# Reading an antibody interface, change by change

The target is the nucleoid-associated protein KDA98_02445 from Acidimicrobiia, possibly just one domain of it: MTTDPDDHLTPDAVEPPADAPDDPFAALLGGGGGGGGFDFGALMEQAGQMQAQLAAAQEQAASTVVEGVAGGGAVRVEVTGGWEFRSVAIHPDAVDPDDVEMLQDLVLAALNDAASAVAELQRDGLDLGDVDLGGLFGGG

The starting binder is an antibody Fv: VH: EVQLVQSGAEVKKPGASVKVSCKASGYTFKTDAIHWVRQAPGQGLEWMGRILTFKGKTNYAQKFQGRVTMTRDTSISTAYMELSRLRSDDTAVYYCARSRRDYWGQGTLVTVSS VL: QSVLTQPPSVSEAPRQRVTISCSGSSSKLDRFYIHWYQQLPGKAPKLLIYYNDKRPAGVSDRFSGSKSGTSASLAISGLQSEDEADYYCAAEDESNDHMVFGGGTKLTVL

Folding the sequences together gives this model.
């Protein structure tokens, strides 16, 4: 009549099904490892999926274009999160043949601004909500 | 450390002019821009205009065209905003901010009363 | 000159999420950069979000921005009493020559 193998061992935790006798360790070691069993295969798969999600986020950031701006918009630079520079736009207000050093200063400021935008893009790409990257990747 | 330090509070009569200064430090002033924004008591923020510090070129909000003059002196890293023909509704706190508006001056209260 | 419309006030309970809207009076916002500022009483404005959805260093990830069509939004999650402030959107044209502020929104955390 009764075919429930594990209804005699009902702690608060999840119960493994067992048709077995009085051996309390059978549920932990046998093939019926439900309830109290630790599943190394599931843990390893979850770690693999998290690493794939991190790699995908890094690849997305590397292809995303951001902009650096200087001189109130007079010089603009587009760059990807992977440091591929895509365009430079220089408004005529930035160009004075008698003051090439000012143009050089504006370009340098725009490049530094673009670098800040890349850094912020990469920080945002690592923001995966509740994921604790420090515990998984050896961070503190 | 980026700082924008503005001149002190001013009291003016209607019809006068006021000139507020904004001294920058901790970054390269000459390759940036300065925005001027005001806020009347109990009111919202109002953009007045901006100046390109490398060139002195200005853009003003239409409301202030003809009454506002923005200038700068790159040798002392200082921007100026002058508002003329003051009236009582020009009473406000006047702010400067650098191009990205990530750093703001502390504000300058200008009171216009008879 | 486009007028940016914000609700005059919003309120929400602690630890909840609130969204503050910012809409143009007549046209799409796709040719404008949207910025968001927090202003505590008696203080200068503080930049929260720039270029529609980017957060400067030091701003909590509880703050997020978005732009779609004729409107933009600031979202604040996990509301705290320290979030009670005035919030302003601003539109800056693509040439960075002109900008305009919205009317501001007072946030109350109840």
């Amino acid at each position: 009549m009764t075919t429930d193998p594990d209804d005699h061992l009902t702690p608060d935790a999840v119960e493994p099904p067992a048709d077995a006798p009085d051996d309390p360790f059978a549920a932990l070691l046998g093939g019926g490892g439900g309830g109290g069993g630790f599943d190394f295969g599931a843990l390893m798969e979850q770690a693999g999926q998290m690493q794939a999600q991190l790699a995908a986020a890094q690849e997305q950031a590397a292809s995303t274009v951001v902009e650096g701006v200087a001189g109130g918009g007079a010089v603009r630079v587009e760059v990807t999160g992977g440091w591929e520079f895509r365009s430079v736009a220089i408004h005529p207000d930035a160009v004075d043949p008698d003051d090439v050093e000012m143009l050089q200063d504006l370009v340098l400021a725009a490049l530094n601004d673009a670098a800040s935008a890349v850094a912020e893009l990469q920080r945002d790409g690592l923001d995966l909500g509740d994921v604790d990257l420090g515990g998984l990747f050896g961070g503190g | 450390e980026v700082q924008l330090v503005q001149s002190g509070a001013e009291v003016k009569k209607p019809g006068a002019s006021v000139k507020v200064s904004c001294k920058a430090s901790g970054y390269t002033f000459k390759t940036d821009a300065i925005h001027w924004v005001r806020q009347a008591p109990g009111q919202g923020l109002e953009w007045m205009g901006r100046i390109l510090t490398f060139k002195g070129k200005t853009n003003y909000a239409q409301k202030f065209q003809g009454r506002v003059t923005m200038t700068r002196d790159t040798s002392i890293s200082t921007a100026y905003m002058e508002l003329s023909r003051l009236r009582s509704d020009d009473t406000a706190v006047y702010y400067c901010a650098r191009s990205r508006r990530d750093y703001w001056g502390q504000g300058t209260l200008v009171t216009v009363s008879s | 000159q486009s007028v940016l419309t914000q609700p005059p006030s919003v309120s929400e309970a602690p630890r909840q999420r609130v969204t503050i809207s910012c809409s143009g009076s007549s046209s799409k916002l796709d040719r404008f950069y949207i910025h968001w500022y927090q202003q505590l009483p008696g203080k200068a404005p503080k930049l929260l979000i720039y270029y529609n959805d980017k957060r400067p260093a030091g701003v909590s990830d509880r703050f997020s921005g978005s732009k779609s069509g004729t409107s933009a939004s600031l979202a604040i999650s996990g509301l705290q009493s320290e979030d009670e402030a005035d919030y302003y959107c601003a539109a800056e044209d693509e040439s960075n020559d002109h900008m305009v502020f919205g009317g501001g929104t007072k946030l109350t955390v109840l």

Binder residues are marked HC (heavy chain) or LC (light chain), numbered sequentially along each; unmarked residues are the target's. The site includes a glycine loop, Gly71 to Gly73, strand residue Arg76, and helical residues Asp93, Met102, Asp105, Leu106 and Asp113.

All structures and binding outcomes here are computed, not measured. Each design is compared with the parent, the best design so far.

## 1. LC Y33W

What does LC Y33W do to binding?

Result: Nothing notable; predicted binding holds steady. In CDR-L1, tyrosine only grazes Arg76, and the larger tryptophan finds no lasting contact. The starting design remains the parent.

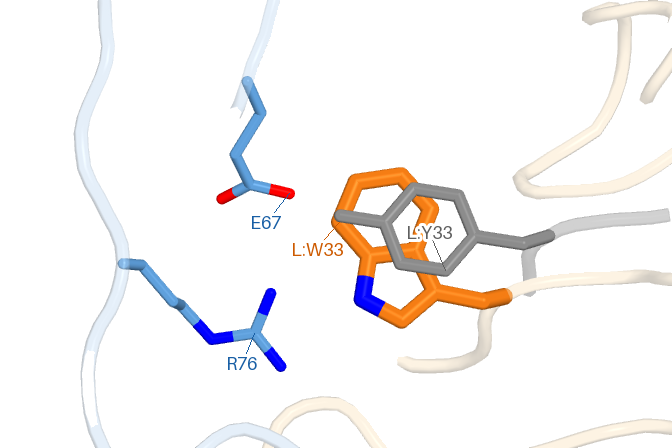
LC Y33W near Glu67 and Arg76, with the old side chain gray, the new orange and target residues blue. Each close-up shows one of several predicted models, with close polar atoms joined by dashes; only those that persist from model to model count as bonds in the text.

## 2. LC S95R

And what does LC S95R do to affinity?

Result: It leaves predicted affinity about unchanged. The CDR-L3 serine brushes Arg76, while arginine reaches His91 with a hydrogen bond. A new bond need not bring a gain, and the parent stays.

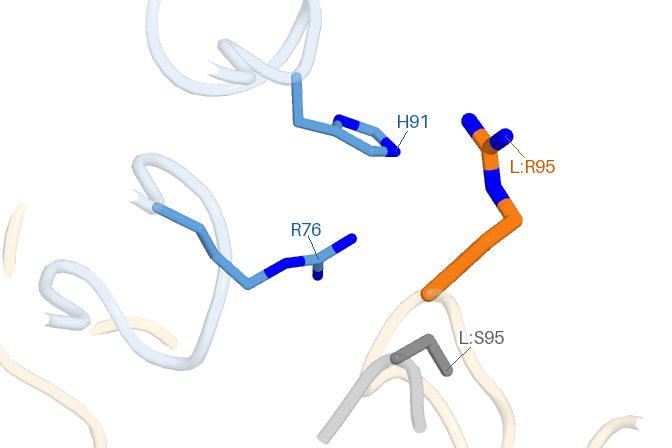
LC S95R with Arg76 and His91.

## 3. LC S95Q

Is the binder worse than its parent after LC S95Q?

Result: No, it is predicted to bind about the same. Glutamine trades a glancing contact with Arg76 for one with Gly72. This position seems tolerant of polar side chains; serine stays.

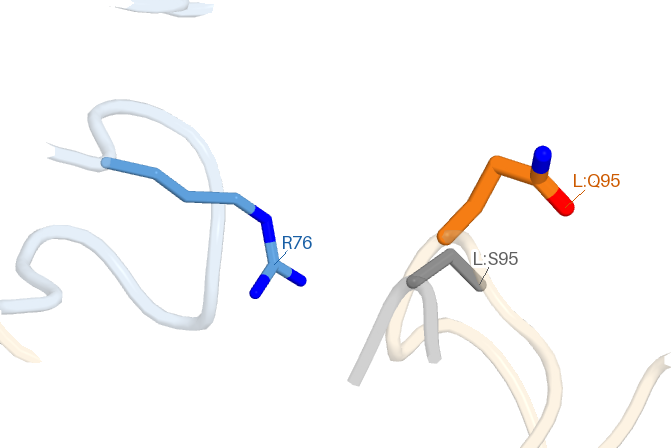
LC S95Q beside Arg76.

## 4. HC R50T, F54M and K55S

Before we order HC R50T, F54M and K55S together, do they hurt binding?

Result: Yes, predicted binding suffers badly, and they are dropped. In the parent's CDR-H2, HC Arg50 hydrogen-bonds to the Gly72 backbone and HC Lys55 forms a salt bridge with Asp93. HC Phe54 nestles against Gly71, Ala74, Asp93, Ala94, Met102 and Leu106. The variant cannot be placed reliably. Losing two positive charges and a ring plausibly costs too much, but we cannot apportion blame.

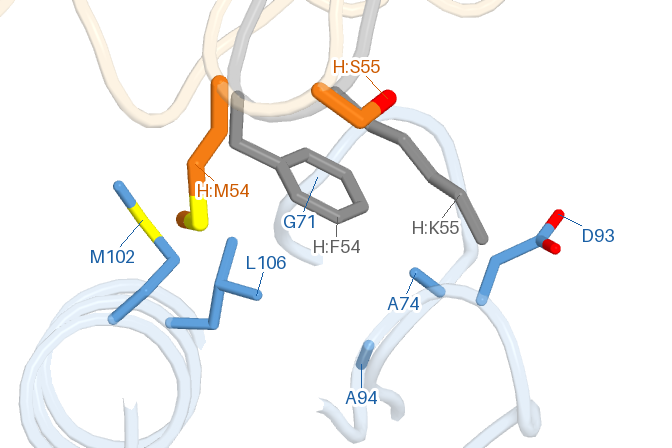
HC F54M and K55S laid onto the earlier design's pose, near Asp93, Met102 and Leu106.

## 5. HC L52I with LC E94K and N96D

Say we introduce HC L52I, LC E94K and LC N96D. Gain, loss or no real change?

Result: No real change is predicted, so none is kept. Isoleucine sits against Gly71 and Gly72, which leucine only skims. Both CDR-L3 positions lose their hydrogen bonds to Arg76, while LC Lys54 picks up Val66. Gains and losses may cancel.

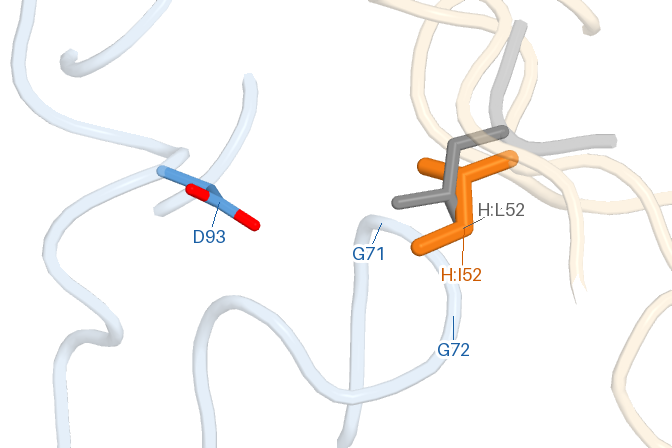
HC L52I with Gly71, Gly72 and Asp93.

## 6. HC F54I with LC Y33A and S95N

How is binding affected by HC F54I, LC Y33A and LC S95N?

Result: Very negatively in the prediction, with no dependable pose; the parent stands. Both LC positions have only slight contact with Arg76 and tolerate other substitutions. Suspicion falls on HC Phe54, whose broad ring a branched isoleucine may not replace, though this change is not isolated.

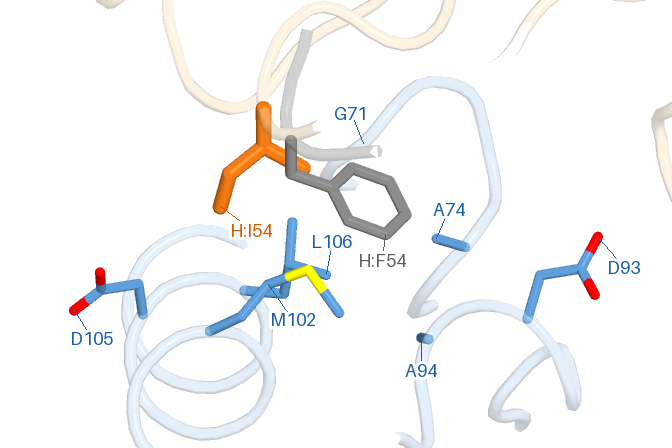
HC F54I among Ala74, Ala94, Met102 and Leu106.

## 7. HC T31G

What does HC T31G do to binding?

Result: It greatly weakens predicted binding and is discarded. This CDR-H1 threonine lies against Asp105 and Leu106, and its backbone hydrogen-bonds to that of Gly71. With glycine, no convincing complex emerges. Removing the side chain probably both sacrifices packing and loosens the backbone that makes the bond.

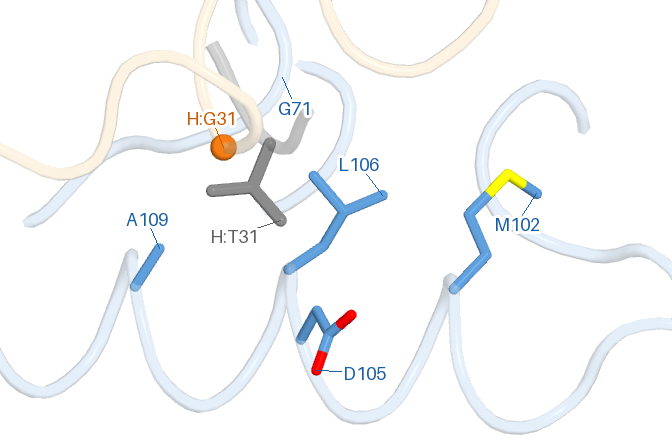
HC T31G with Gly71, Asp105 and Leu106.

## 8. LC K54M

What happens to affinity with LC K54M?

Result: Predicted affinity rises, and this design becomes the parent. The CDR-L2 lysine has no stable contact, whereas methionine settles against Val66, Ala117, Glu120 and Leu121. A flexible, uncharged side chain likely suits this mostly hydrophobic patch because it can be buried without stripping water from a charge.

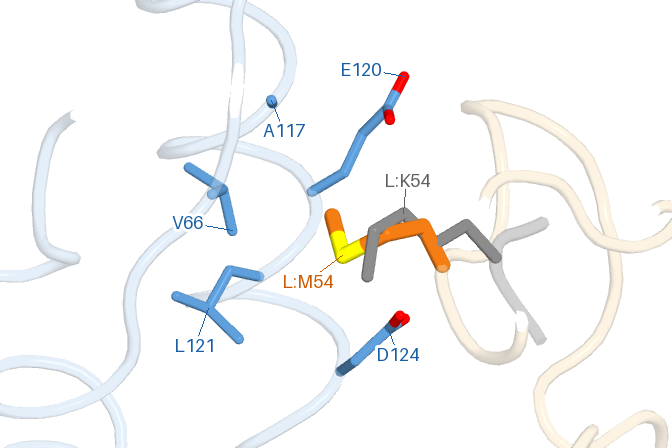
LC K54M with Val66, Ala117, Glu120 and Leu121.

## 9. LC E94I

Does LC E94I make a worse binder than the parent?

Result: No, modelled binding is about the same. The hydrogen bond to Arg76 comes from this residue's backbone, so isoleucine makes it just as glutamate does. The change is not adopted.

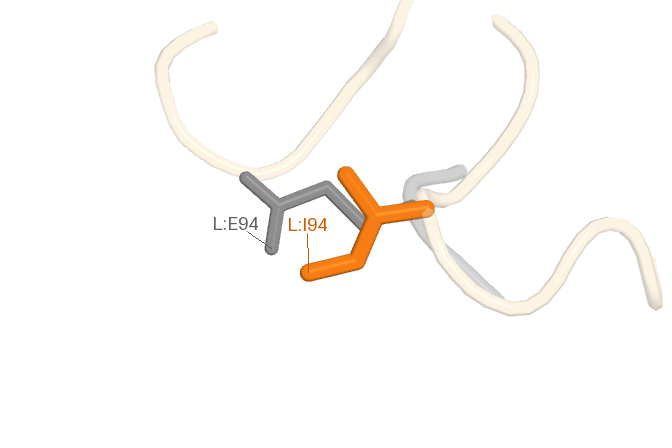
LC E94I, with no target residue close enough to draw.

## 10. HC T28R and L52V with LC I34V

Before we order HC T28R, HC L52V and LC I34V, do they hurt binding?

Result: No, they are predicted to help, and all three enter the parent. In CDR-H1, HC Arg28 forms a salt bridge with Asp105 where threonine had no steady partner, while HC Lys30 gives up its own bridge to that aspartate. Valine at HC 52 shifts packing from Gly72 to Gly71, and HC Thr31 gains Ala109. LC 34 makes no lasting contact either way. A snugger fit may explain the gain, but no single change can claim it.

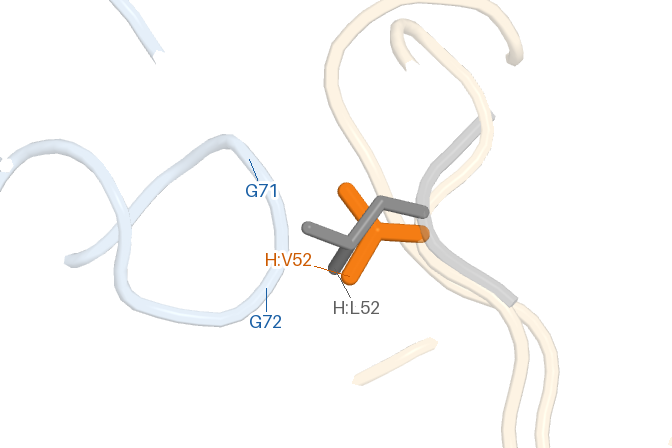
HC L52V against Gly71 and Gly72.

## 11. LC E94I

Say we put LC E94I into this new parent. Gain, loss or neither?

Result: Neither, by prediction. The backbone bond to Arg76 again survives, suggesting that the negative charge contributes little. Glutamate stays.

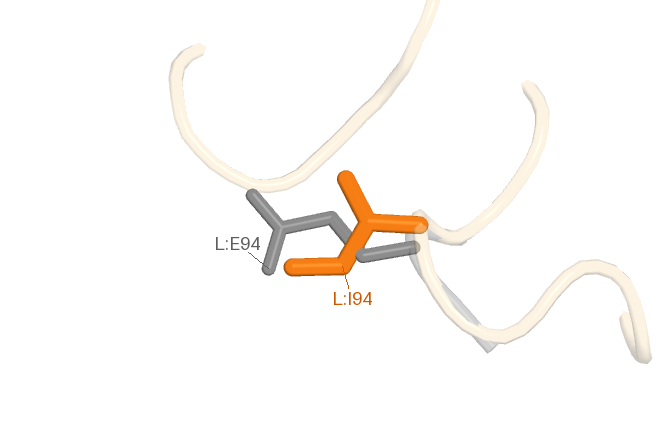
LC E94I, with no target residue within drawing range.

## 12. HC F54Y and K55S with LC R55Q

How does binding respond to HC F54Y, HC K55S and LC R55Q?

Result: Negatively, in the model, so the parent is kept. Tyrosine preserves the ring's contacts except with Asp93. Serine loses the salt bridge to Asp93, and HC Lys57 loses its bridge there too. In CDR-L2, glutamine only brushes Glu120 and Asp124, where arginine paired with Asp124. Lost charge pairing on an acidic surface is a plausible cause.

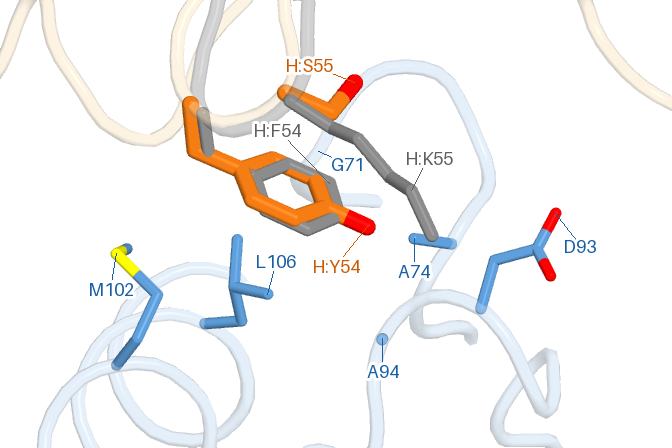
HC F54Y and K55S near Asp93, Met102 and Leu106.

## 13. HC R100G with LC Y51S and A57V

What do HC R100G, LC Y51S and LC A57V do to binding?

Result: Nothing notable is predicted, and none is retained. Glycine in CDR-H3 gives up arginine's salt bridge to Asp113 and hydrogen bond to the Glu67 backbone. Serine loses faint contacts with Glu67 and Val69. Valine keeps the backbone bond to Glu120 and adds packing there. Either that compensates, or the arginine matters less than its contacts suggest.

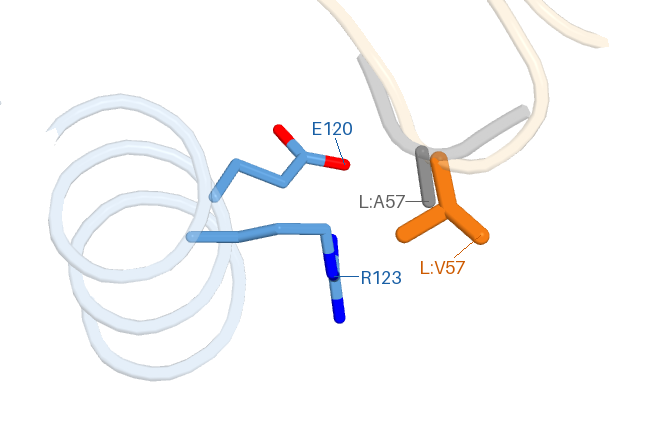
LC A57V beside Glu120 and Arg123.

## 14. LC M99L

What does LC M99L do to affinity?

Result: It leaves computed affinity essentially unchanged. Neither hydrophobic side chain at this CDR-L3 position steadily engages the target, and the parent stays.

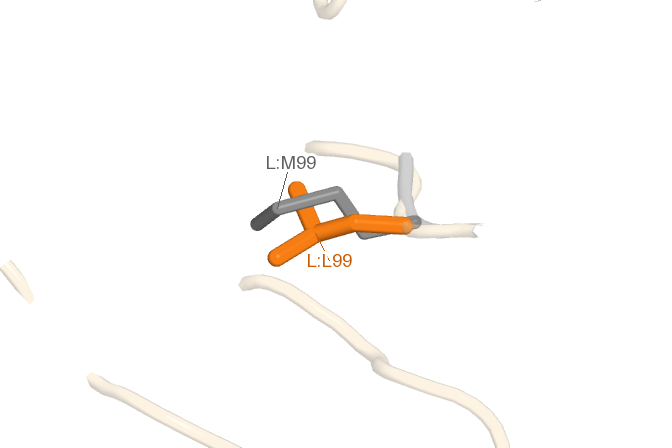
LC M99L, with no target residue near enough to show.

## 15. HC D32Q and A33N with LC P56Y

Is the binder worse after HC D32Q, HC A33N and LC P56Y?

Result: Yes, it is predicted to bind far worse, with no trustworthy pose, and is set aside. In the parent, HC Asp32 and HC Ala33 skim the glycine loop, and LC Pro56 skims Glu120. Such light contacts do not explain the loss. Larger side chains may crowd the loop, or removing proline may reshape CDR-L2.

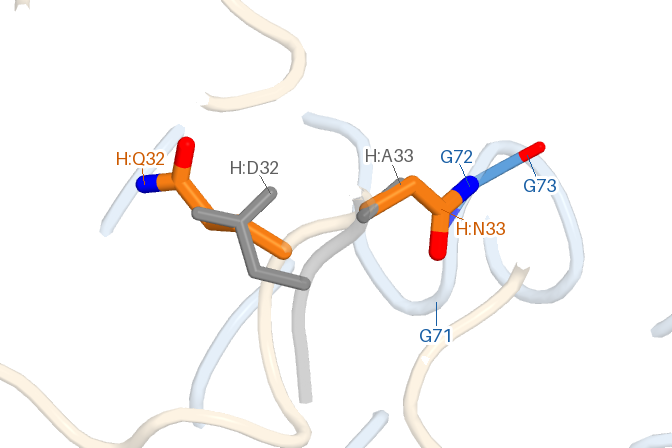
HC A33N and D32Q laid onto the earlier design's pose, beside Gly71, Gly72 and Gly73.

## 16. HC F54H with LC Y33R and E94L

Before we order HC F54H, LC Y33R and LC E94L, do they hurt binding?

Result: Yes, predicted binding suffers, and the parent stands. The smaller, more polar histidine keeps only Met102 and Leu106 from the ring's contacts. HC Lys55 trades its Asp93 salt bridge for a hydrogen bond to that residue's backbone, and LC Met54 loses Ala117. LC Arg33 pairs with Glu67, which tyrosine only grazed, but approaches the like-charged Arg76. Leucine keeps the backbone bond to Arg76. Poorer packing and repulsion may both contribute.

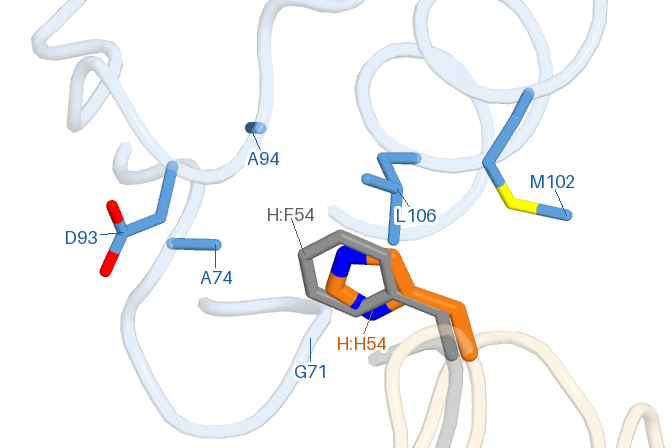
HC F54H among Ala74, Ala94, Met102 and Leu106.

## What the target asks of a binder

The best design is design 10, carrying HC T28R, HC L52V, LC I34V and LC K54M: VH: EVQLVQSGAEVKKPGASVKVSCKASGYRFKTDAIHWVRQAPGQGLEWMGRIVTFKGKTNYAQKFQGRVTMTRDTSISTAYMELSRLRSDDTAVYYCARSRRDYWGQGTLVTVSS VL: QSVLTQPPSVSEAPRQRVTISCSGSSSKLDRFYVHWYQQLPGKAPKLLIYYNDMRPAGVSDRFSGSKSGTSASLAISGLQSEDEADYYCAAEDESNDHMVFGGGTKLTVL

It is predicted to bind far better than the start, with moderate confidence in the modelled interface.

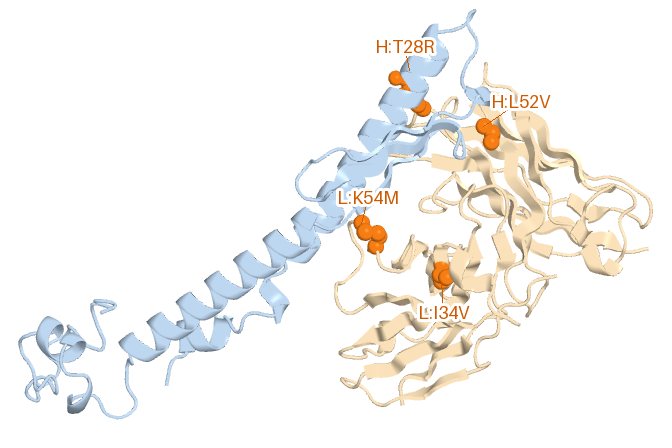
The whole final complex, target pale blue and binder pale orange, with side chains that differ from the start as orange spheres.

The predictions favor packing at three places: threonine at HC 31 against Asp105, Leu106 and Ala109; methionine at LC 54 against Val66, Ala117 and Leu121; and phenylalanine at HC 54 against Ala74, Ala94, Met102 and Leu106. The first two rest on single changes. Every replacement of the phenylalanine fares worse, but always alongside other changes.

Around these, the predictions favor positive side chains facing aspartates: HC Arg28 at Asp105, HC Lys55 and HC Lys57 at Asp93, and LC Arg55 at Asp124. That evidence also comes from combinations, and the bridge to Asp113 may be dispensable. LC 33, 94, 95 and 99 tolerate the single changes tried.

They argue against glycine at HC 31 and, more tentatively, against enlarging HC 32 and 33 beside the glycine loop, replacing LC Pro56, or stripping positive charge from around Asp93.